# Designing a minibinder against tRNA_anti-like

The target is tRNA_anti-like, from a Myxococcales bacterium.

Target sequence: MKSWTGMVALLVLALLACKQKPAVKKAPEMKVSAQTLRADYEANEAAADQKYKGKVLEVSGAITAIESDFSDNPVIRLYTGDLMGASARGLSKAEAAKLAKDQRIIIICTGDGELVGSPQLRDCRMP

Starting binder: SNMEEKVDNKINHLYNLVFGKELSEEERKEVALAIEKLAKKISKSQAEFYLKVAEELLKKLKDKESRVKLEATIERIKRVKNA

Structure prediction before any mutation:
């Protein structure tokens, strides 16, 4: 009776405590520009993946476009020296709304490989 | 991460370049090369939208060699669409 109700409440509190425990954001492992990312991928994709893929990076670059993906999530395009740019995903709509074309920014992202001359970045956040 | 999602994102980027900007001829050649490379990675579900991007670029592209390559790429996209 009362013990059953208490067991349910304890399970809910434990689940909420786990969900609400703040995750420590990982500090960037290295600093890199969007141009350097492209240059390294162009020179040797396997070596660039070993250096960047899965790593938390502090990425600098100029915004060439603020786009939306098919789910209406922001995609930030960073200048790399060509039209392909670097694709940075993971910012919220509120974060992206504060950004503008031609602005130089610093964002913290996880390296996510390369597609057709375009370095891919995921789980991006503002510093 | 999901490769299909990355491909979708890049297709949308190319759409915005081709339909949303006035490109120089050198920029059109750069986009054409990107279209050629990406065409090797698209799925059937992506082919129709991608074809629209490639065909619109072809209307604007002037360089003879680039046009021949883009025409071949368009035929590749059509085969993926119709597979």
């Amino acid at each position: 009776m009362k013990s059953w109700t208490g067991m349910v409440a304890l399970l809910v509190l434990a689940l909420l405590a786990c969900k609400q425990k703040p995750a420590v954001k990982k500090a960037p492992e290295m600093k890199v520009s969007a141009q350097t990312l492209r240059a390294d991928y162009e020179a040797n994709e396997a070596a660039a993946d070993q250096k960047y893929k899965g790593k938390v990076l502090e990425v600098s670059g100029a915004i060439t476009a603020i786009e939306s993906d098919f789910s209406d999530n922001p995609v930030i395009r960073l200048y790399t020296g060509d039209l392909m740019g670097a694709s940075a995903r993971g910012l919220s709509k509120a974060e992206a709304a504060k950004l503008a074309k031609d602005q130089r920014i610093i964002i913290i992202c996880t390296g996510d490989g390369e597609l057709v001359g375009s370095p891919q970045l995921r789980d991006c956040r503002m510093p | 991460s999901n490769m299909e999602e990355k491909v979708d994102n890049k297709i949308n980027h190319l759409y915005n370049l081709v339909f949303g900007k006035e490109l120089s001829e050198e920029e059109r050649k750069e986009v054409a090369l990107a279209i050629e490379k990406l065409a090797k990675k698209i799925s059937k579900s992506q082919a129709e939208f991608y074809l629209k991007v490639a065909e619109e670029l072809l209307k604007k592209l002037k360089d003879k060699e680039s046009r021949v390559k883009l025409e071949a790429t368009i035929e590749r996209i059509k085969r993926v669409k119709n597979a």

All structures and outcomes here are predicted by computer, and none comes from an experiment.

## The surface around target Leu83 and Met84

What do E30N and L38R, both in helix 2, do to the starting binder?

Predicted affinity falls sharply. Originally, Glu30 hydrogen-bonds to the backbone of target Leu83, and Leu38 rests against target Leu115 and Val116. The variant cannot be placed reliably. A charge on that nonpolar patch could be costly, but either mutation may be responsible.

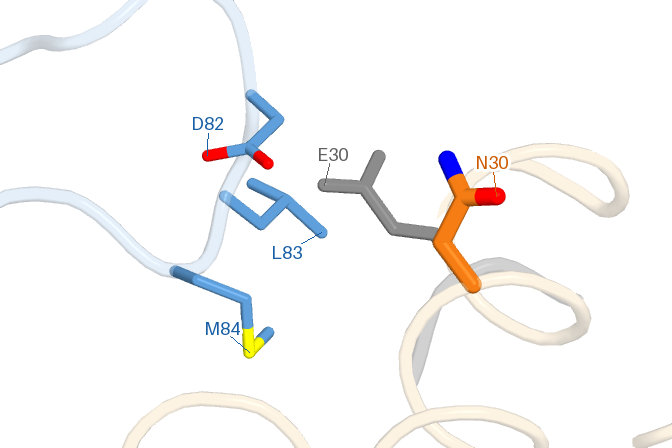
E30N, overlaid on the earlier pose near target Asp82, Leu83 and Met84, with the old side chain gray, the new one orange and target residues blue. Each close-up shows one of several predicted models, with close polar atoms joined by dashes; a bond that most other predictions lack is treated as absent in the text.

How does L17P in helix 1 fare?

It is expected to reduce affinity greatly. Leu17 lies against target Leu83, whereas the proline variant has no dependable pose. Proline lacks a backbone amide hydrogen and probably disrupts the helix.

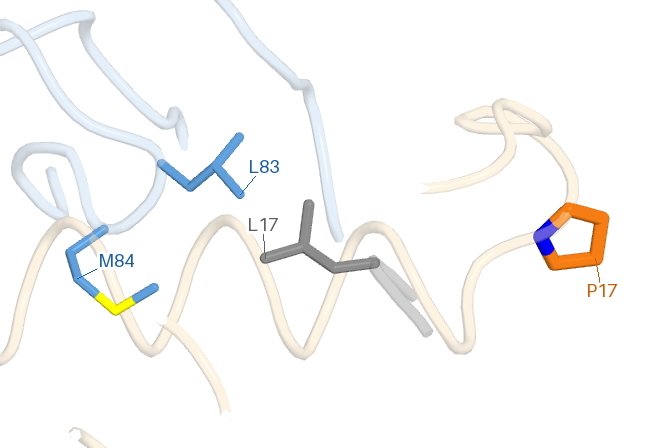
L17P, overlaid on the earlier pose near target Leu83 and Met84.

What if a trial combines V7I in helix 1, E27R and A34L in helix 2, and R76H in helix 4?

Predicted affinity is lower, and the pose changes. Binder position 27 leaves target Leu83 for a salt bridge with Asp112, while approaching the target's like-charged Lys53. Leu34 extends alanine's contact with target Met84 to Leu115 and Val116. Position 7 only grazes the target and position 76 has no steady contact, before or after. No single cause can be isolated.

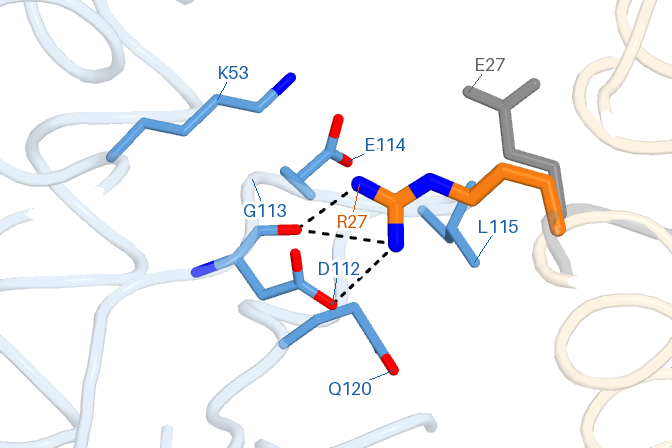
E27R, with the old binder overlaid on the new pose near target Lys53, Asp112 and Leu115.

What does E30D do alone?

It is predicted to impair binding. Glu30 reaches target Asp82 and Leu83, but Asp30 holds neither, and binder Asn16 loses its hydrogen bond to target Glu67. Since the charge is unchanged, glutamate's length appears to matter.

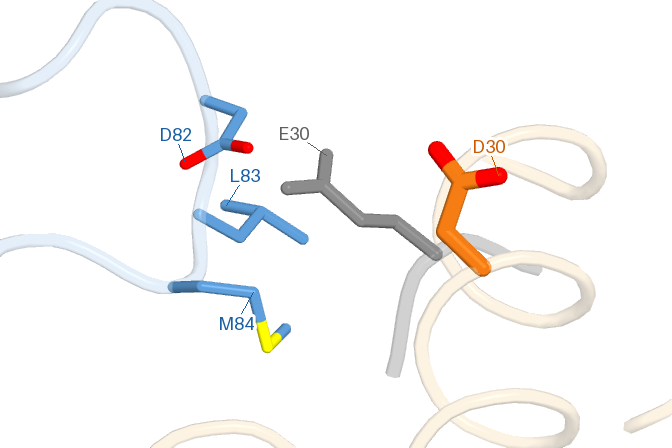
E30D beside target Asp82, Leu83 and Met84.

How does helix 2 respond to E30P with K37A?

Predicted affinity falls steeply, and no reliable pose emerges. The mutations remove the glutamate that bonds to target Leu83 and the lysine that lies along target Val116. Proline may also distort the helix.

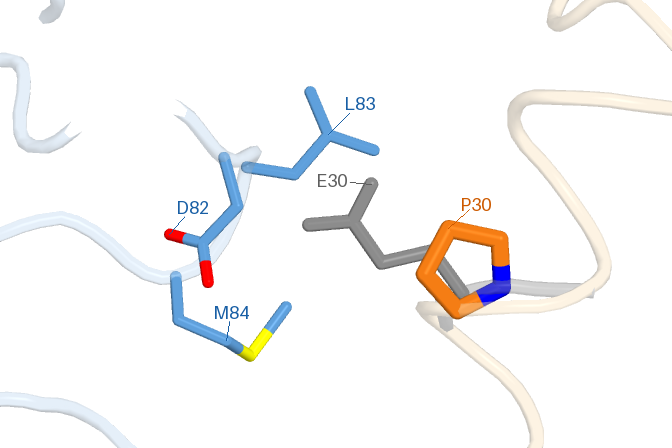
E30P, overlaid on the earlier pose near target Asp82, Leu83 and Met84.

What follows from K21E, in the loop after helix 1?

Predicted affinity rises, making this design the incumbent, or best so far. Lys21 only brushes target Leu83 and Glu21 has no steady partner in this model, so the contacts do not explain the gain.

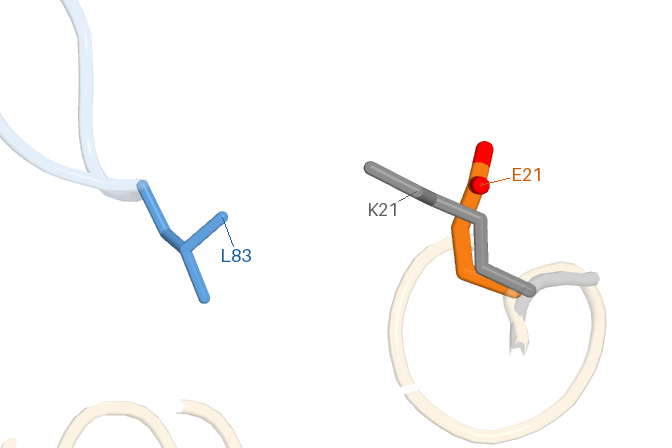
K21E near target Leu83.

What happens when the incumbent takes N16S, L17G, E30H and A34M?

Predicted affinity is far lower, with no trustworthy pose. In the incumbent, Asn16 bonds to target Glu67, Leu17 and Glu30 meet target Leu83, and Ala34 meets target Met84. Glycine may loosen helix 1 and methionine may crowd the interface, but their effects are entangled with the others.

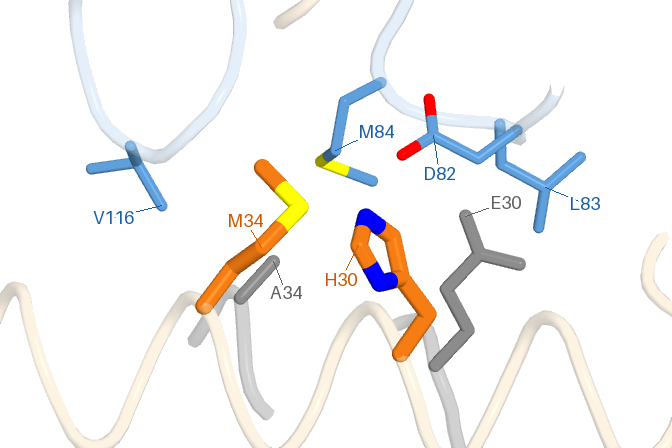
E30H and A34M, overlaid on the earlier pose near target Asp82, Leu83, Met84 and Val116.

## Helix 1 and the target's strands

What is the effect of D8E in helix 1?

Predicted affinity is essentially unchanged, and the incumbent stays. Either acid leans on target Phe70, suggesting that this contact tolerates the extra length.

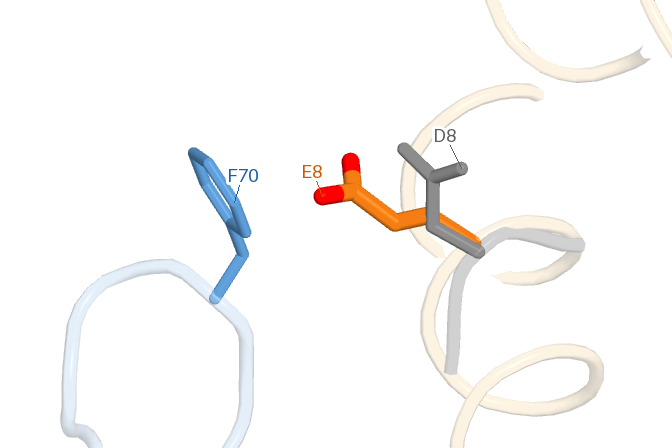
D8E beside target Phe70.

And K6A, in the same helix?

This mutation is expected to reduce affinity. Lys6 forms a salt bridge with target Asp112, bonds to its backbone and touches target Gln120. Ala6 merely skims target Leu115 and Gln120, so the lost polar contacts are the likely cost.

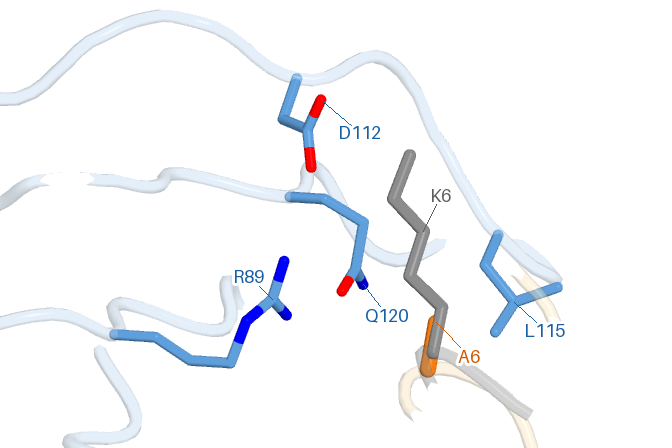
K6A near target Asp112, Leu115 and Gln120.

What comes of pairing K10F in helix 1 with E27Y in helix 2?

The pair is predicted to improve binding and joins the incumbent. Lys10 hydrogen-bonds to target Ser118 and the Met84 backbone, but sits near the target's positive Arg77. Phe10 instead nestles among target Met84, Leu115, Val116 and Ser118. Position 27 keeps touching target Leu83, and binder His13 gains a hydrogen bond to target Glu67. Relief of repulsion is a plausible cause, though this trial isolates neither mutation.

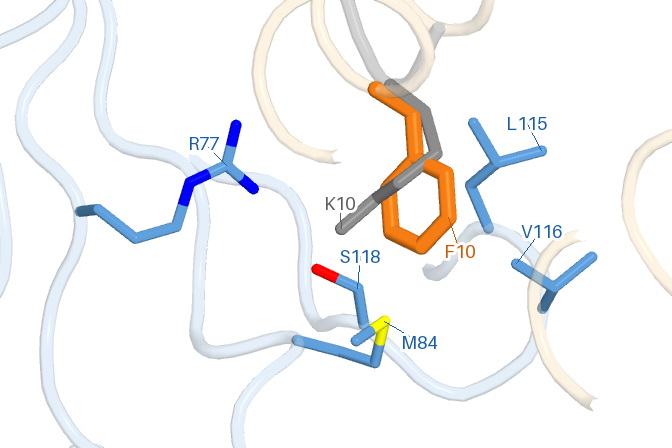
K10F among target Arg77, Met84, Leu115, Val116 and Ser118.

What about S24N in a loop, the reversion Y27E, and F49K and Y50L in helix 3?

Predicted affinity is higher, and all four are carried forward. Glu27 touches target Leu83 as tyrosine does, while the other positions make no lasting target contact in either form. Binder Asn9 and Leu17 pick up contacts with target Asp69 and Leu83, respectively, so the benefit may be indirect.

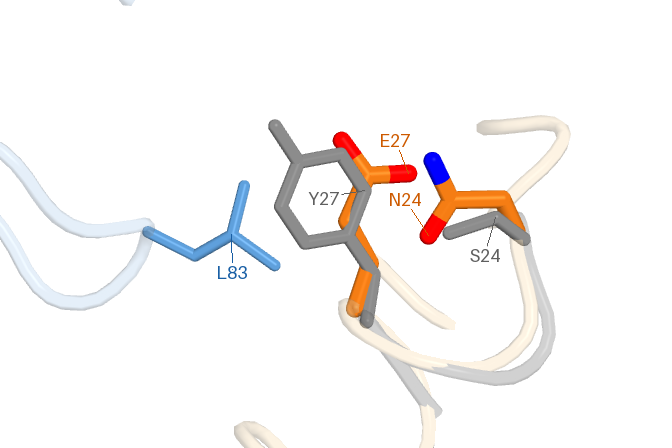
Y27E and S24N, with target Leu83.

How do N9R and H13N in helix 1 compare with this incumbent?

They are predicted to impair binding severely. Asn9 touches target Asp69 and bonds through its backbone to target Arg77, whereas Arg9 lies against the target's like-charged Arg89. His13 bonds to target Glu67 and the backbones of Leu83 and Met84, but Asn13 hardly reaches the target. Repulsion and lost hydrogen bonds may both contribute.

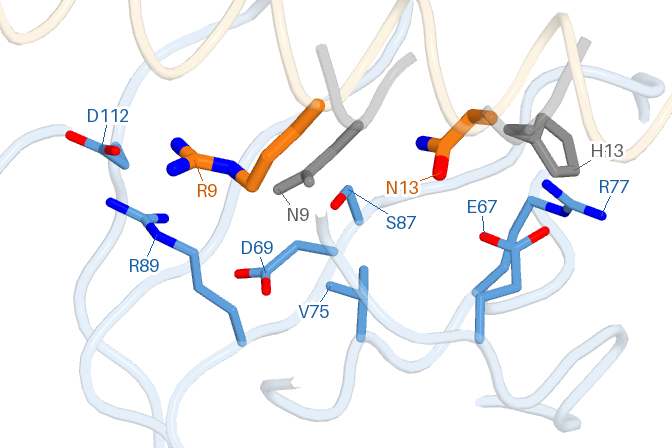
H13N and N9R near target Glu67, Asp69, Arg77 and Arg89.

What does F10R do by itself?

Predicted affinity drops a long way. Phenylalanine's nonpolar contacts with target Met84, Leu115 and Val116 give way to an arginine beside target Arg77. Like the original lysine, it bonds to the Met84 backbone, which apparently cannot offset the misplaced charge.

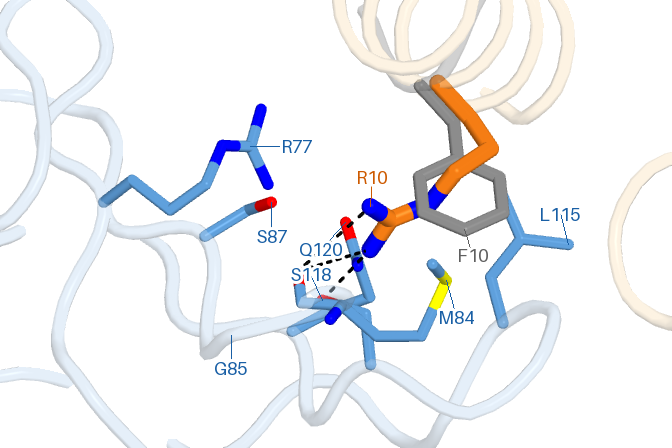
F10R near target Arg77, Met84, Leu115 and Ser118.

## The nonpolar patch and its charged rim

Where do V7T, E21K, E30K and K78E lead?

Together they are expected to reduce affinity. Thr7 loosens valine's contact with target Leu115. Glu21, which in the incumbent now forms a salt bridge with target Lys101, becomes an unpartnered lysine. Lys30 loses glutamate's hold on target Asp82 and Leu83, even though its charge complements Asp82. Position 78, in helix 4, has no steady contact either way. Any of these losses could contribute.

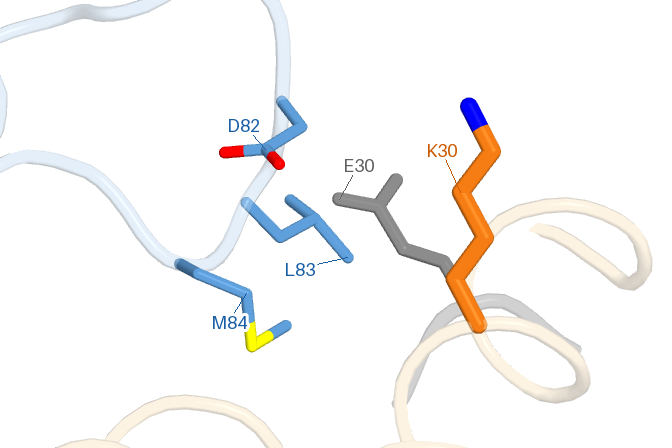
E30K beside target Asp82, Leu83 and Met84.

How does L17W affect the incumbent?

Predicted affinity is much lower. Tryptophan still meets target Leu83, but binder Asn12 and His13 lose their hydrogen bonds to the backbones of target Ser68 and Met84, respectively. The larger ring may push helix 1 out of position.

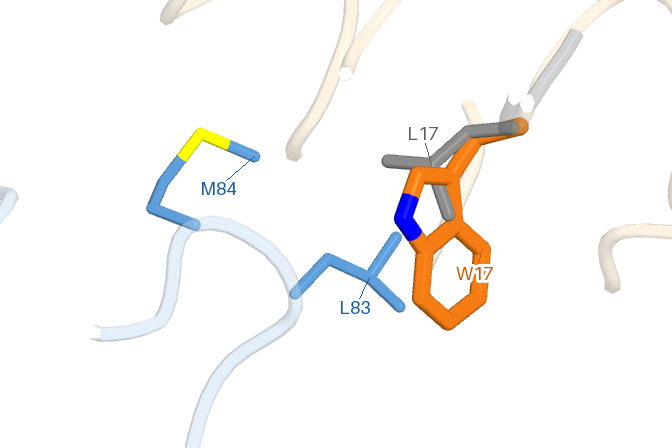
L17W beside target Leu83 and Met84.

What is the result of F10A?

Predicted affinity stays about level, and the incumbent keeps Phe10. Alanine only grazes target Arg77, Met84 and Leu115, giving up the ring's close fit at little apparent cost. Together with the lysine and arginine variants, this suggests that avoiding positive charge matters more here than filling space.

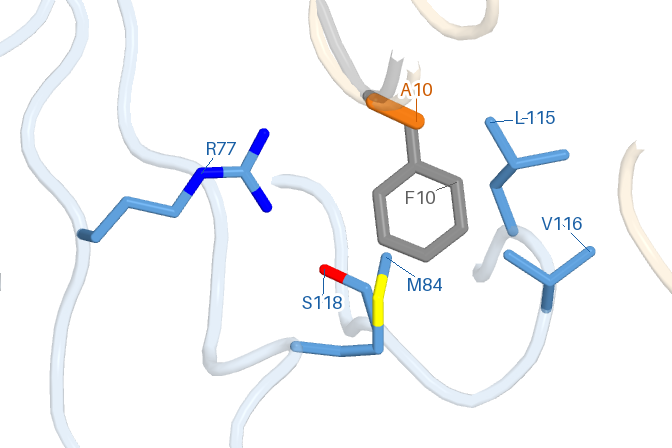
F10A among target Arg77, Met84, Leu115 and Val116.

What does E5D, early in helix 1, change?

Predicted affinity falls. Glu5 sits near the target's like-charged Asp69, while Asp5 has no steady contact. Binder Asn9 shifts from target Asp69 toward Val75 and Arg77, and binder His13 and Asn16 lose hydrogen bonds to target Met84 and Glu67, respectively. Aspartate's weaker preference for helices may outweigh any relief of repulsion.

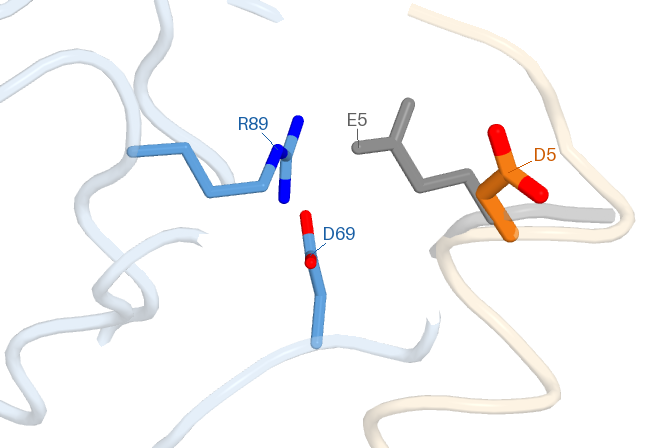
E5D near target Asp69 and Arg89.

## The interface as a whole

The best design carries K10F, K21E, S24N, F49K and Y50L. Its predicted affinity is far higher than the starting binder's, and its interface is modelled with confidence.

Final binder: SNMEEKVDNFINHLYNLVFGEELNEEERKEVALAIEKLAKKISKSQAEKLLKVAEELLKKLKDKESRVKLEATIERIKRVKNA

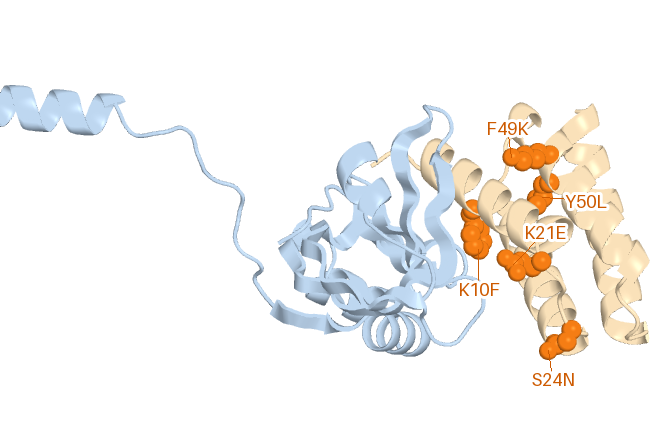
The final complex, with the target pale blue, the binder pale orange and side chains that differ from the start as orange spheres.

The predictions favor a binder whose first two helices cover target Leu83, Met84, Leu115 and Val116 with nonpolar side chains: Val7, Phe10, Leu14, Leu17, Ala34 and Leu38. Position 10 does best uncharged, with alanine serving about as well as phenylalanine, while position 17 prefers leucine to a bulky ring.

Around that patch, they favor Lys6 for target Asp112, His13 and Asn16 for target Glu67, and a full-length Glu30 to reach the backbone of target Leu83. Glutamate is also preferred at binder position 5 and at position 21, near target Lys101. They disfavor positive charge beside target Arg77, shorter acids at binder positions 5 and 30, and proline in the contacting helices.